Substitutions in a minibinder against a TNase-like domain-containing protein

Target sequence: MYQYKAKLIKIVDGDTVDALIDCGFSTFKKERIRLYGINTPECRTRDKEEKKRGLAAKARLKELIKEGKNEFVVETTIDKKGKYGRLLGQLFRTEDSLQSYNDILVNEGHAKEYYGGKK

Starting minibinder: QNEYGPKIEAIITVDGEAYFLAYNKFGDEIEYEVFAGEPELVDEDDFDGYYYNGEYYNYDENSYLLDEDSPEYKKVFAAFQEYLANQ

Predicted complex (target, then binder):
């Protein structure tokens, strides 16, 4: 399990962001990060009701990240070639934070738990 | 405005509807995305989208990502290729 400092580049939707990750040794990587264990409604769809809920989830994630001045910590246990070819992680305000942004979105009703399996 | 930021390559109209072509690079891989609708000009403080002509744009509730497998995507992407070839 690894933690990396990251700076926001773009919020794709409520469960996906692009960020510049500080990998150490003056090495920085731009990665698309999927918020592990959760799913939010799609915000780029033509389905108006789903889009409305997706934009609300995106707005909440944007607010959380802005409170950290667009910097956050990514914790990951999976390589960047996960199920969708993206880095999977939990986002935290700081390395000492007790609650991830992933969990906050679930607790506030913007996201549902999801671990990539079909059931 | 930097090598890490995603960019709008072009904005065109096809059959009376607006579309924009977004470019994003992750290492050596280039990602193109085609959106229906118009991007929204925003201040830097509100920016979470795309750079275009030195300005900051977000997509909004009226912008929709096209599915690469859809007939609409194929038509519009071909229009972008033609537009760019004539620049």
């Amino acid at each position: 399990m690894y933690q990396y400092k990251a700076k926001l580049i773009k919020i794709v939707d409520g469960d996906t962001v692009d960020a510049l990750i500080d990998c150490g040794f003056s090495t920085f990587k731009k990665e698309r990060i999927r918020l592990y264990g959760i799913n939010t409604p799609e915000c780029r769809t033509r389905d108006k009701e789903e889009k409305k809920r997706g934009l609300a989830a995106k707005a909440r994630l944007k607010e959380l990240i802005k409170e950290g001045k667009n910097e956050f910590v990514v914790e990951t246990t999976i390589d960047k070639k996960g199920k969708y070819g993206r880095l999977l992680g939990q986002l935290f305000r700081t390395e000492d934070s007790l609650q991830s942004y992933n969990d906050i979105l679930v607790n506030e009703g913007h996201a549902k738990e999801y671990y990539g399996g079909k059931k | 405005q930097n090598e890490y930021g995603p960019k709008i390559e072009a904005i065109i109209t096809v059959d009376g509807e607006a579309y924009f072509l977004a470019y994003n690079k992750f290492g050596d891989e280039i990602e193109y995305e085609v959106f229906a609708g118009e991007p929204e000009l925003v201040d830097e403080d509100d920016f979470d989208g795309y750079y275009y002509n030195g300005e900051y744009y977000n997509y909004d509730e009226n912008s929709y990502l096209l599915d690469e497998d859809s007939p609409e995507y194929k038509k519009v992407f071909a229009a972008f290729q033609e537009y760019l070839a004539n620049q």

All structures and changes in binding described here come from computation, not from measurement.

Trial 1. Q: What is the predicted binding consequence of changing binder phenylalanine 26 to aspartate and glycine 49 to methionine? A: Greatly reduced binding. The parent, meaning the best design so far, stays until something outdoes it. Its Phe26 rests against target Asp18, Lys30, Glu31 and Arg32, while Gly49 only grazes target Lys10. The variant cannot be placed reliably, but losing the ring may be costly.

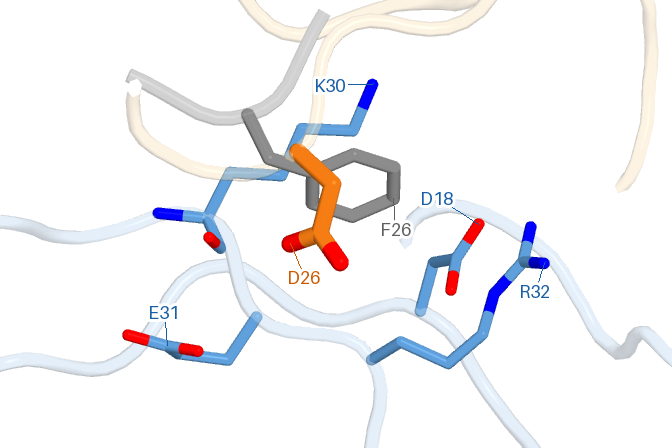
Phenylalanine 26 (gray) to aspartate (orange), overlaid on the parent's pose, with target Asp18, Lys30, Glu31 and Arg32 (blue). Each close-up shows one of several predicted models, with close polar atoms joined by dashes; the text follows the consensus of the predictions, so the two can differ.

Trial 2. Q: Does changing tyrosine 4 to valine and asparagine 62 to glycine gain or lose affinity? A: It loses predicted affinity. Binder Tyr4 lies against target Leu20 and Lys30, which valine may be too short to reach; Asn62 hardly meets the target. The variant's pose is uncertain, so this remains conjecture.

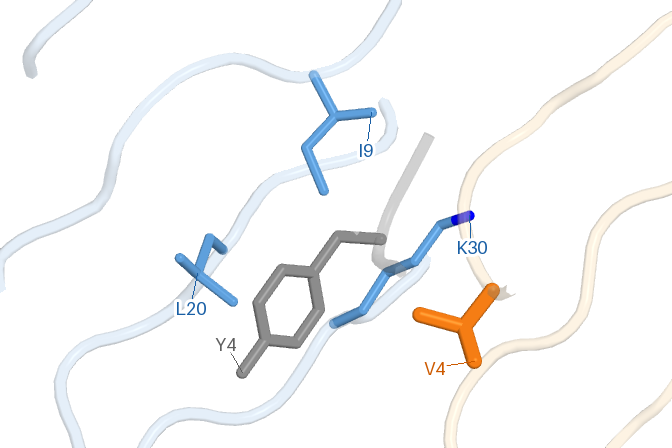
Tyrosine 4 to valine, overlaid on the parent's pose, with target Ile9, Leu20 and Lys30.

Trial 3. Q: With lysine 25 to glutamate and asparagine 58 to aspartate, is predicted binding increased, decreased or unchanged? A: Increased, and this becomes the parent. Binder Glu25 forms a backbone hydrogen bond with target Lys30, which Lys25 only brushed. Asp58 sits at the fringe of target Lys58. Both substitutions add net negative charge, which plausibly suits this lysine-rich surface.

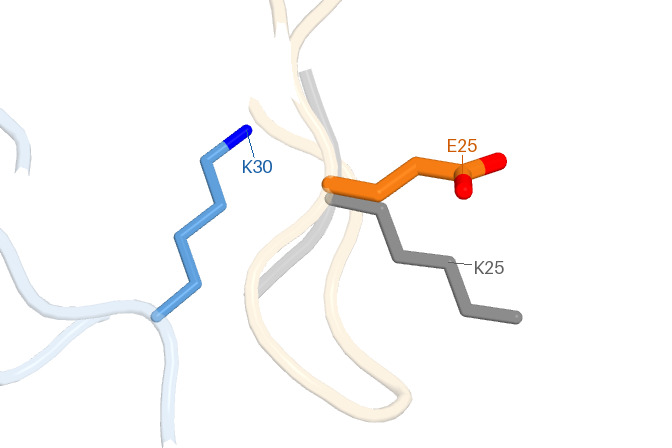
Lysine 25 to glutamate, with target Lys30.

Trial 4. Q: Would proline 6 to glutamine with isoleucine 30 to methionine bind more weakly than the parent, or more strongly? A: Much more weakly, by prediction. Binder residue 6 still meets target Lys10, and residue 30 makes no lasting contact either way. However, binder Asn24 loses its hydrogen bonds to target Asp18 and Lys30. Proline's rigidity may help hold this region in place.

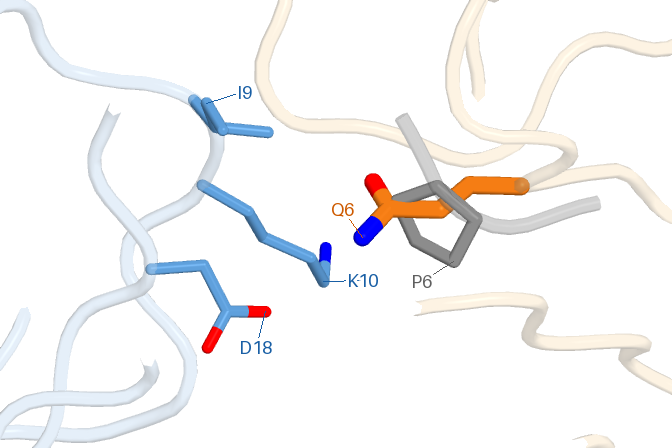
Proline 6 to glutamine, with target Ile9, Lys10 and Asp18.

Trial 5. Q: What follows from asparagine 24 to methionine and glutamate 25 to lysine? A: Reduced binding is predicted. Binder Met24 touches target Asp18 and Lys30 but cannot reproduce the amide's hydrogen bonds. Lys25 keeps the backbone bond to target Lys30 while restoring a positive charge beside it. Either change could hurt.

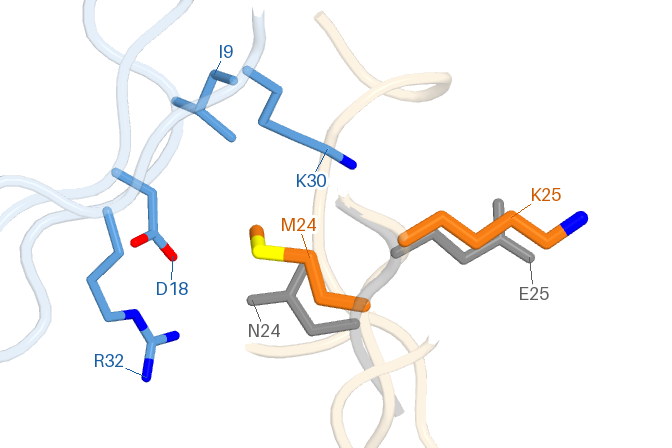
Asparagine 24 to methionine and glutamate 25 to lysine, with target Ile9, Asp18, Lys30 and Arg32.

Trial 6. Q: Is affinity gained or lost with aspartate 48 to alanine and leucine 65 to valine? A: Lost, in the model. Binder Ala48 retains a backbone bond to target Lys10 but gives up the salt bridge to Lys62 and contact with Lys58. Binder Val65 holds target Arg44 as leucine does, so the missing carboxylate is the likelier cause.

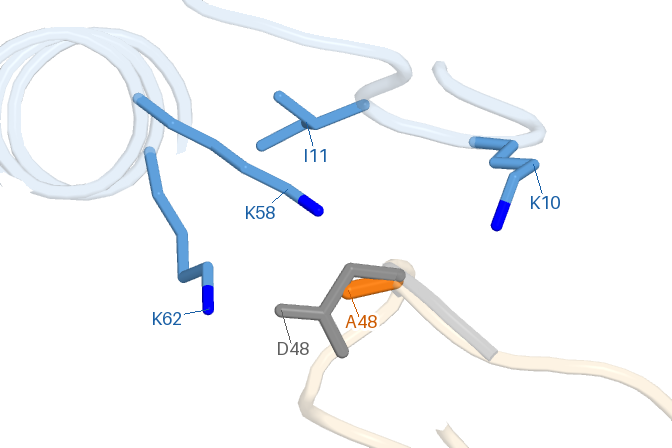
Aspartate 48 to alanine, with target Lys10, Ile11, Lys58 and Lys62.

Trial 7. Q: How would you classify the effect of asparagine 2 to aspartate and aspartate 48 to proline? A: Predicted binding is decreased. Binder residue 2 loses its faint contact. Pro48 leans on target Leu8 and Lys10, without the Lys62 salt bridge. Neighbouring binder Phe47 and Gly49 lose backbone bonds to target Ile11 and Lys10, suggesting that proline distorts the loop.

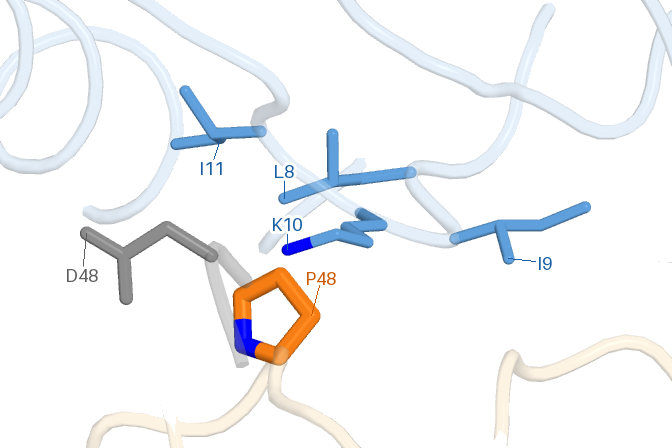
Aspartate 48 to proline, with the parent overlaid on the new pose, beside target Leu8, Ile9, Lys10 and Ile11.

Trial 8. Q: Would isoleucine 30 to glutamine with glutamate 33 to glutamine bind more weakly or more strongly? A: Far more weakly, the model suggests. Binder Glu33, on a strand, forms salt bridges with target Arg32 and Arg44; neutral glutamine only skims Arg44. Charge probably matters here, although binder residue 30, clear of the target, might affect the fold.

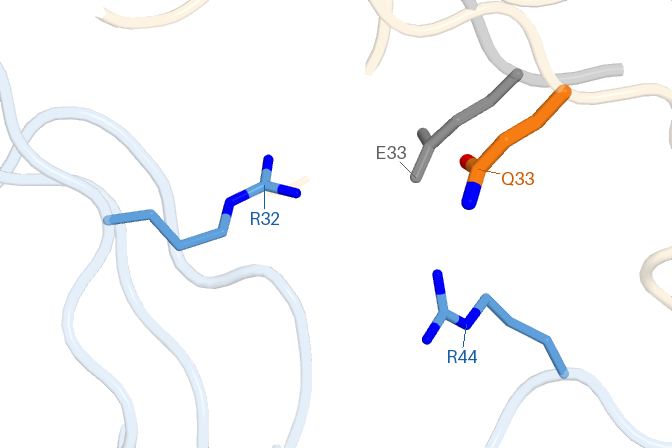
Glutamate 33 to glutamine, with target Arg32 and Arg44.

Trial 9. Q: What happens to binding with phenylalanine 26 to tyrosine and leucine 41 to glutamate? A: Predicted binding is enhanced, and both substitutions carry forward. Binder Tyr26 keeps a ring against target Glu31 and Arg32, though no longer against Asp18 or Lys30. Binder Gly27 gains a backbone bond to target Lys30, and Asp46 a salt bridge to target Lys62. Glu41 makes no lasting contact but adds negative charge, so the credit cannot be assigned.

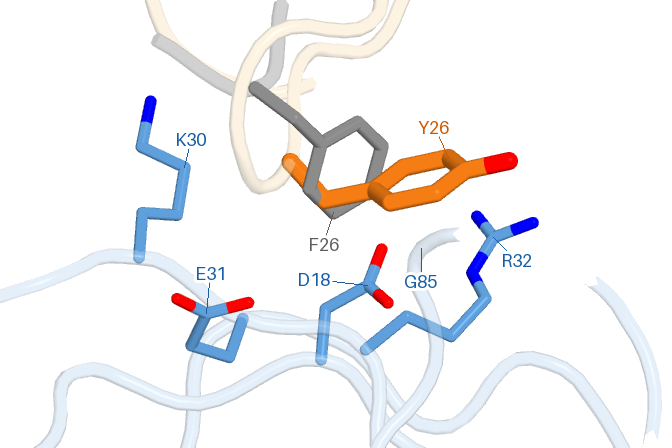
Phenylalanine 26 to tyrosine, with target Asp18, Lys30, Glu31, Arg32 and Gly85.

Trial 10. Q: Does changing phenylalanine 20 to tryptophan and aspartate 60 to asparagine gain or lose affinity? A: It gains a great deal of predicted affinity and becomes the parent. Local contacts do not explain why: binder residue 20 stays off the target, and residue 60 keeps its backbone bond to target Lys51. The benefit may be indirect, as binder Asn2 now bonds to the backbone of target Ile9, and Tyr4 settles against target Ile9 and Leu20.

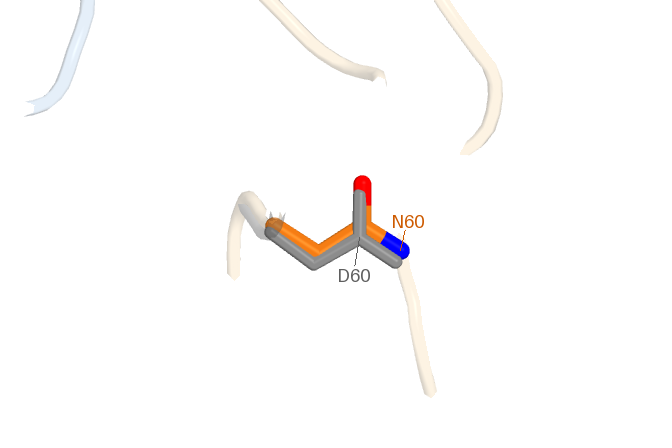
Aspartate 60 to asparagine, with no target residue near enough to draw.

Trial 11. Q: Do tyrosine 50 to tryptophan and glutamate 72 to aspartate increase binding, decrease it or leave it unchanged? A: They sharply decrease predicted binding. Binder Trp50 still contacts target Lys10, but Asp72, on the helix, loses the salt bridge to target Arg46, probably because it is shorter. The contacts just gained by binder Asn2 and Tyr4 also disappear.

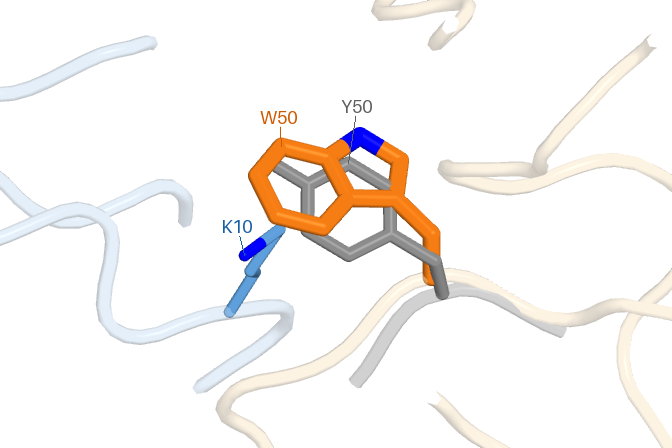
Tyrosine 50 to tryptophan, with target Lys10.

Trial 12. Q: Would tyrosine 26 to alanine with tyrosine 59 to isoleucine be weaker than the parent, or stronger? A: Much weaker, as modelled. Binder Ala26 no longer reaches target Lys30 or Arg32. In its loop, binder Ile59 still touches target Cys43, Arg44 and Leu55 but lacks tyrosine's hydrogen bonds to Lys58 and the Val12 backbone. Both losses could contribute.

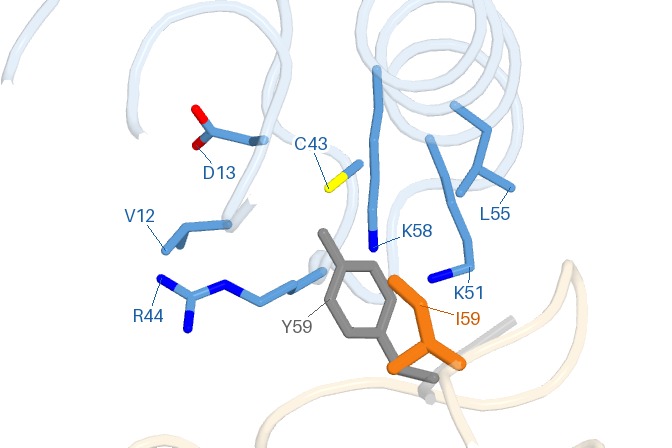
Tyrosine 59 to isoleucine, with target Val12, Cys43, Arg44, Leu55 and Lys58 among others.

Trial 13. Q: What is the consequence of tyrosine 26 to asparagine and glutamate 31 to lysine? A: Greatly reduced predicted binding, with no dependable pose. In the parent, binder Tyr26 and Glu31 both engage target Arg32, through packing and a salt bridge respectively. Removing the ring and reversing the charge would plausibly undo that hold.

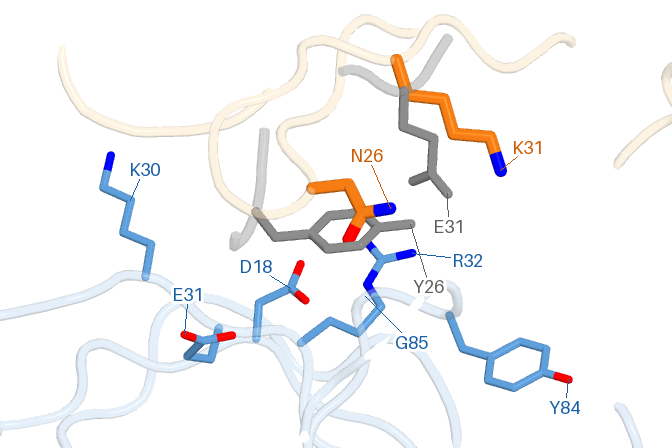
Tyrosine 26 to asparagine and glutamate 31 to lysine, with target Asp18, Lys30, Glu31, Arg32, Tyr84 and Gly85.

Trial 14. Q: Is affinity gained or lost with aspartate 48 to leucine and asparagine 62 to tyrosine? A: Much is lost, by prediction. Binder Leu48 touches target Ile11 and Lys62 but cannot form aspartate's salt bridges to Lys10 and Lys62. Binder residue 62 remains marginal beside target Lys51. As with alanine and proline, the absent charge at 48 is a likely cause.

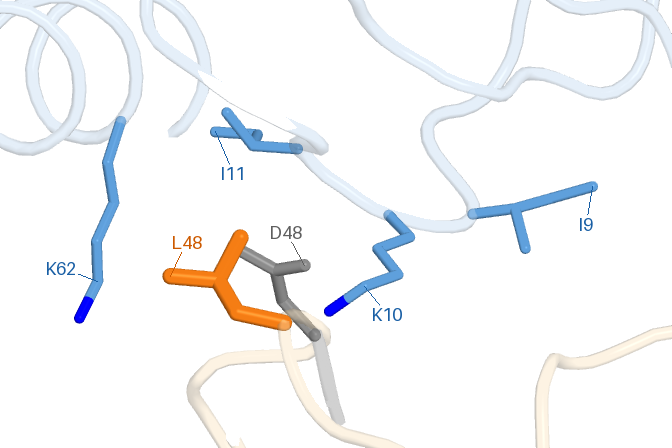
Aspartate 48 to leucine, with target Ile9, Lys10, Ile11 and Lys62.

Trial 15. Q: How would you classify tyrosine 59 to phenylalanine with asparagine 62 to glutamine? A: Predicted binding is greatly decreased. Binder Phe59 preserves packing against target Cys43, Arg44 and Leu55, but the hydrogen bonds to Val12 and Lys58 vanish. Gln62 stays peripheral. This points to the tyrosine hydroxyl, although binder Asp46 and Asp48 also lose salt bridges.

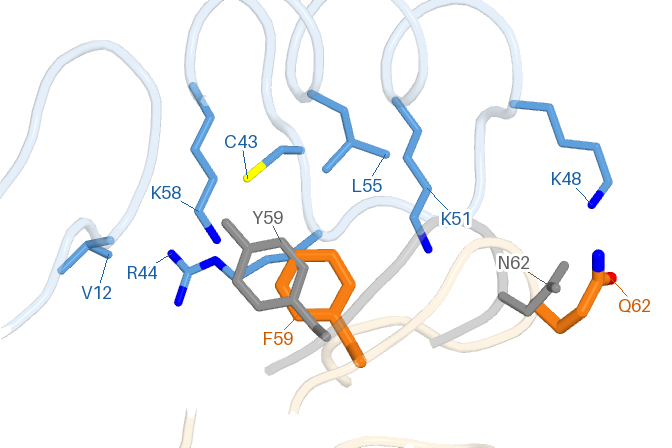
Tyrosine 59 to phenylalanine and asparagine 62 to glutamine, with target Val12, Cys43, Arg44, Lys51, Leu55 and Lys58 among others.

Trial 16. Q: Would phenylalanine 47 to aspartate with leucine 65 to aspartate bind more weakly or more strongly? A: Far more weakly, in the prediction. Binder Phe47 only grazes target Ile9, whereas Asp47 bonds with target Ile11, Lys66 and Asn70. Binder Asp65 retains leucine's contacts with target Arg44. The contacts do not explain the drop, and added negative charge is evidently no guarantee.

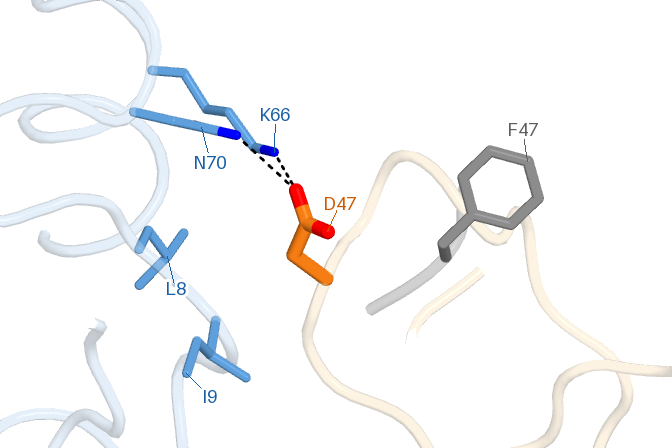
Phenylalanine 47 to aspartate, with the parent overlaid on the new pose, beside target Leu8, Ile9, Lys66 and Asn70.

Trial 17. Q: What follows from proline 6 to alanine and tyrosine 64 to phenylalanine? A: Greatly reduced binding is expected. Binder Ala6 still meets target Lys10, but nearby Asn2 and Tyr4 lose contacts, perhaps because the loop loosens. Without the hydroxyl, binder Phe64 keeps target Arg46 but loses Thr45 and Lys51.

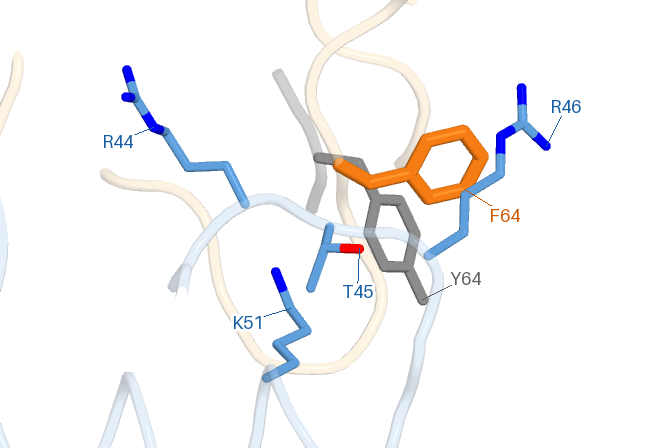
Tyrosine 64 to phenylalanine, with target Arg44, Thr45, Arg46 and Lys51.

Trial 18. Q: Does changing asparagine 2 to valine and glutamate 72 to aspartate gain or lose affinity? A: It loses computed affinity. Binder Val2 has no amide side chain to bond with the backbone of target Ile9. Binder Asp72 again misses target Arg46, supporting the idea that glutamate's length matters.

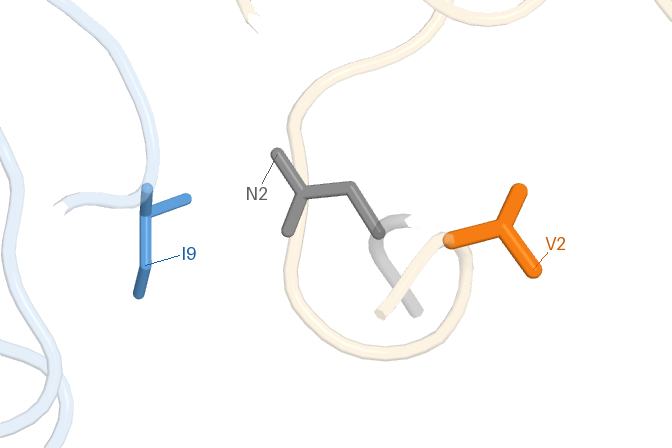
Asparagine 2 to valine, with target Ile9.

Trial 19. Q: With asparagine 24 to glycine and leucine 65 to lysine, is binding increased, decreased or unchanged? A: Greatly decreased in the model, and the pose is unresolved. Glycine removes the binder amide that bonds to target Asp18 and Lys30, while lysine brings positive charge where leucine lies against target Arg44. Either could be responsible.

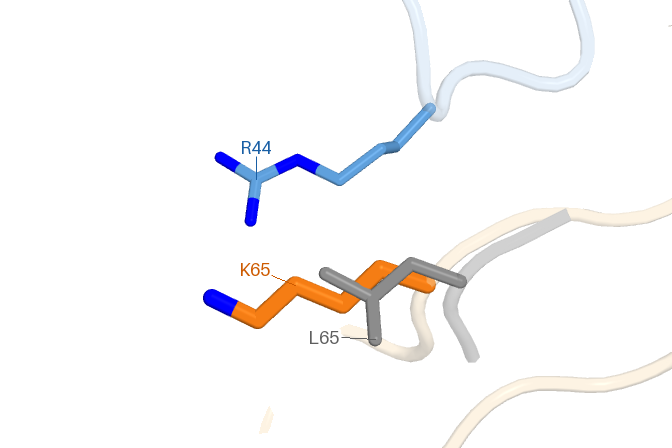
Leucine 65 to lysine, with target Arg44.

The best design comes from trial 10. It carries Trp20, Glu25, Tyr26, Glu41, Asp58 and Asn60, has a confidently modelled interface, and is predicted to bind far better than the starting minibinder.

Final sequence: QNEYGPKIEAIITVDGEAYWLAYNEYGDEIEYEVFAGEPEEVDEDDFDGYYYNGEYYDYNENSYLLDEDSPEYKKVFAAFQEYLANQ

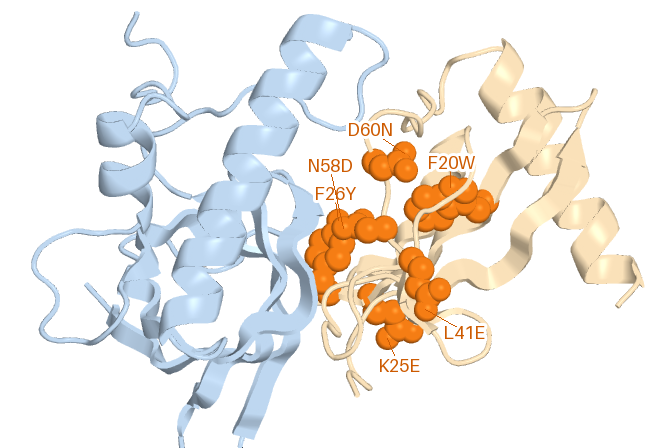
The final complex, with the target pale blue, the binder pale orange and side chains that differ from the start as orange spheres.

Because substitutions come in pairs, individual preferences are inferences. The predictions favor well-placed binder acids facing this target's basic residues: Glu31 at target Arg32, Glu33 at Arg44, Asp48 at Lys10 and Lys62, and the long Glu72 at Arg46. They also favor an aromatic ring at binder position 26 against target Arg32, Tyr4 against target Ile9 and Leu20, and tyrosines at 59 and 64, where the hydroxyl appears to matter. Binder Asn2 and Asn24 supply hydrogen bonds, Pro6 may steady its loop, and Leu65 pairs its backbone with target Arg44.

The predictions argue against shrinking those rings, neutralising or shortening those acids, and placing lysine beside the target's arginines. Extra acids or extra contacts alone do not ensure better predicted binding.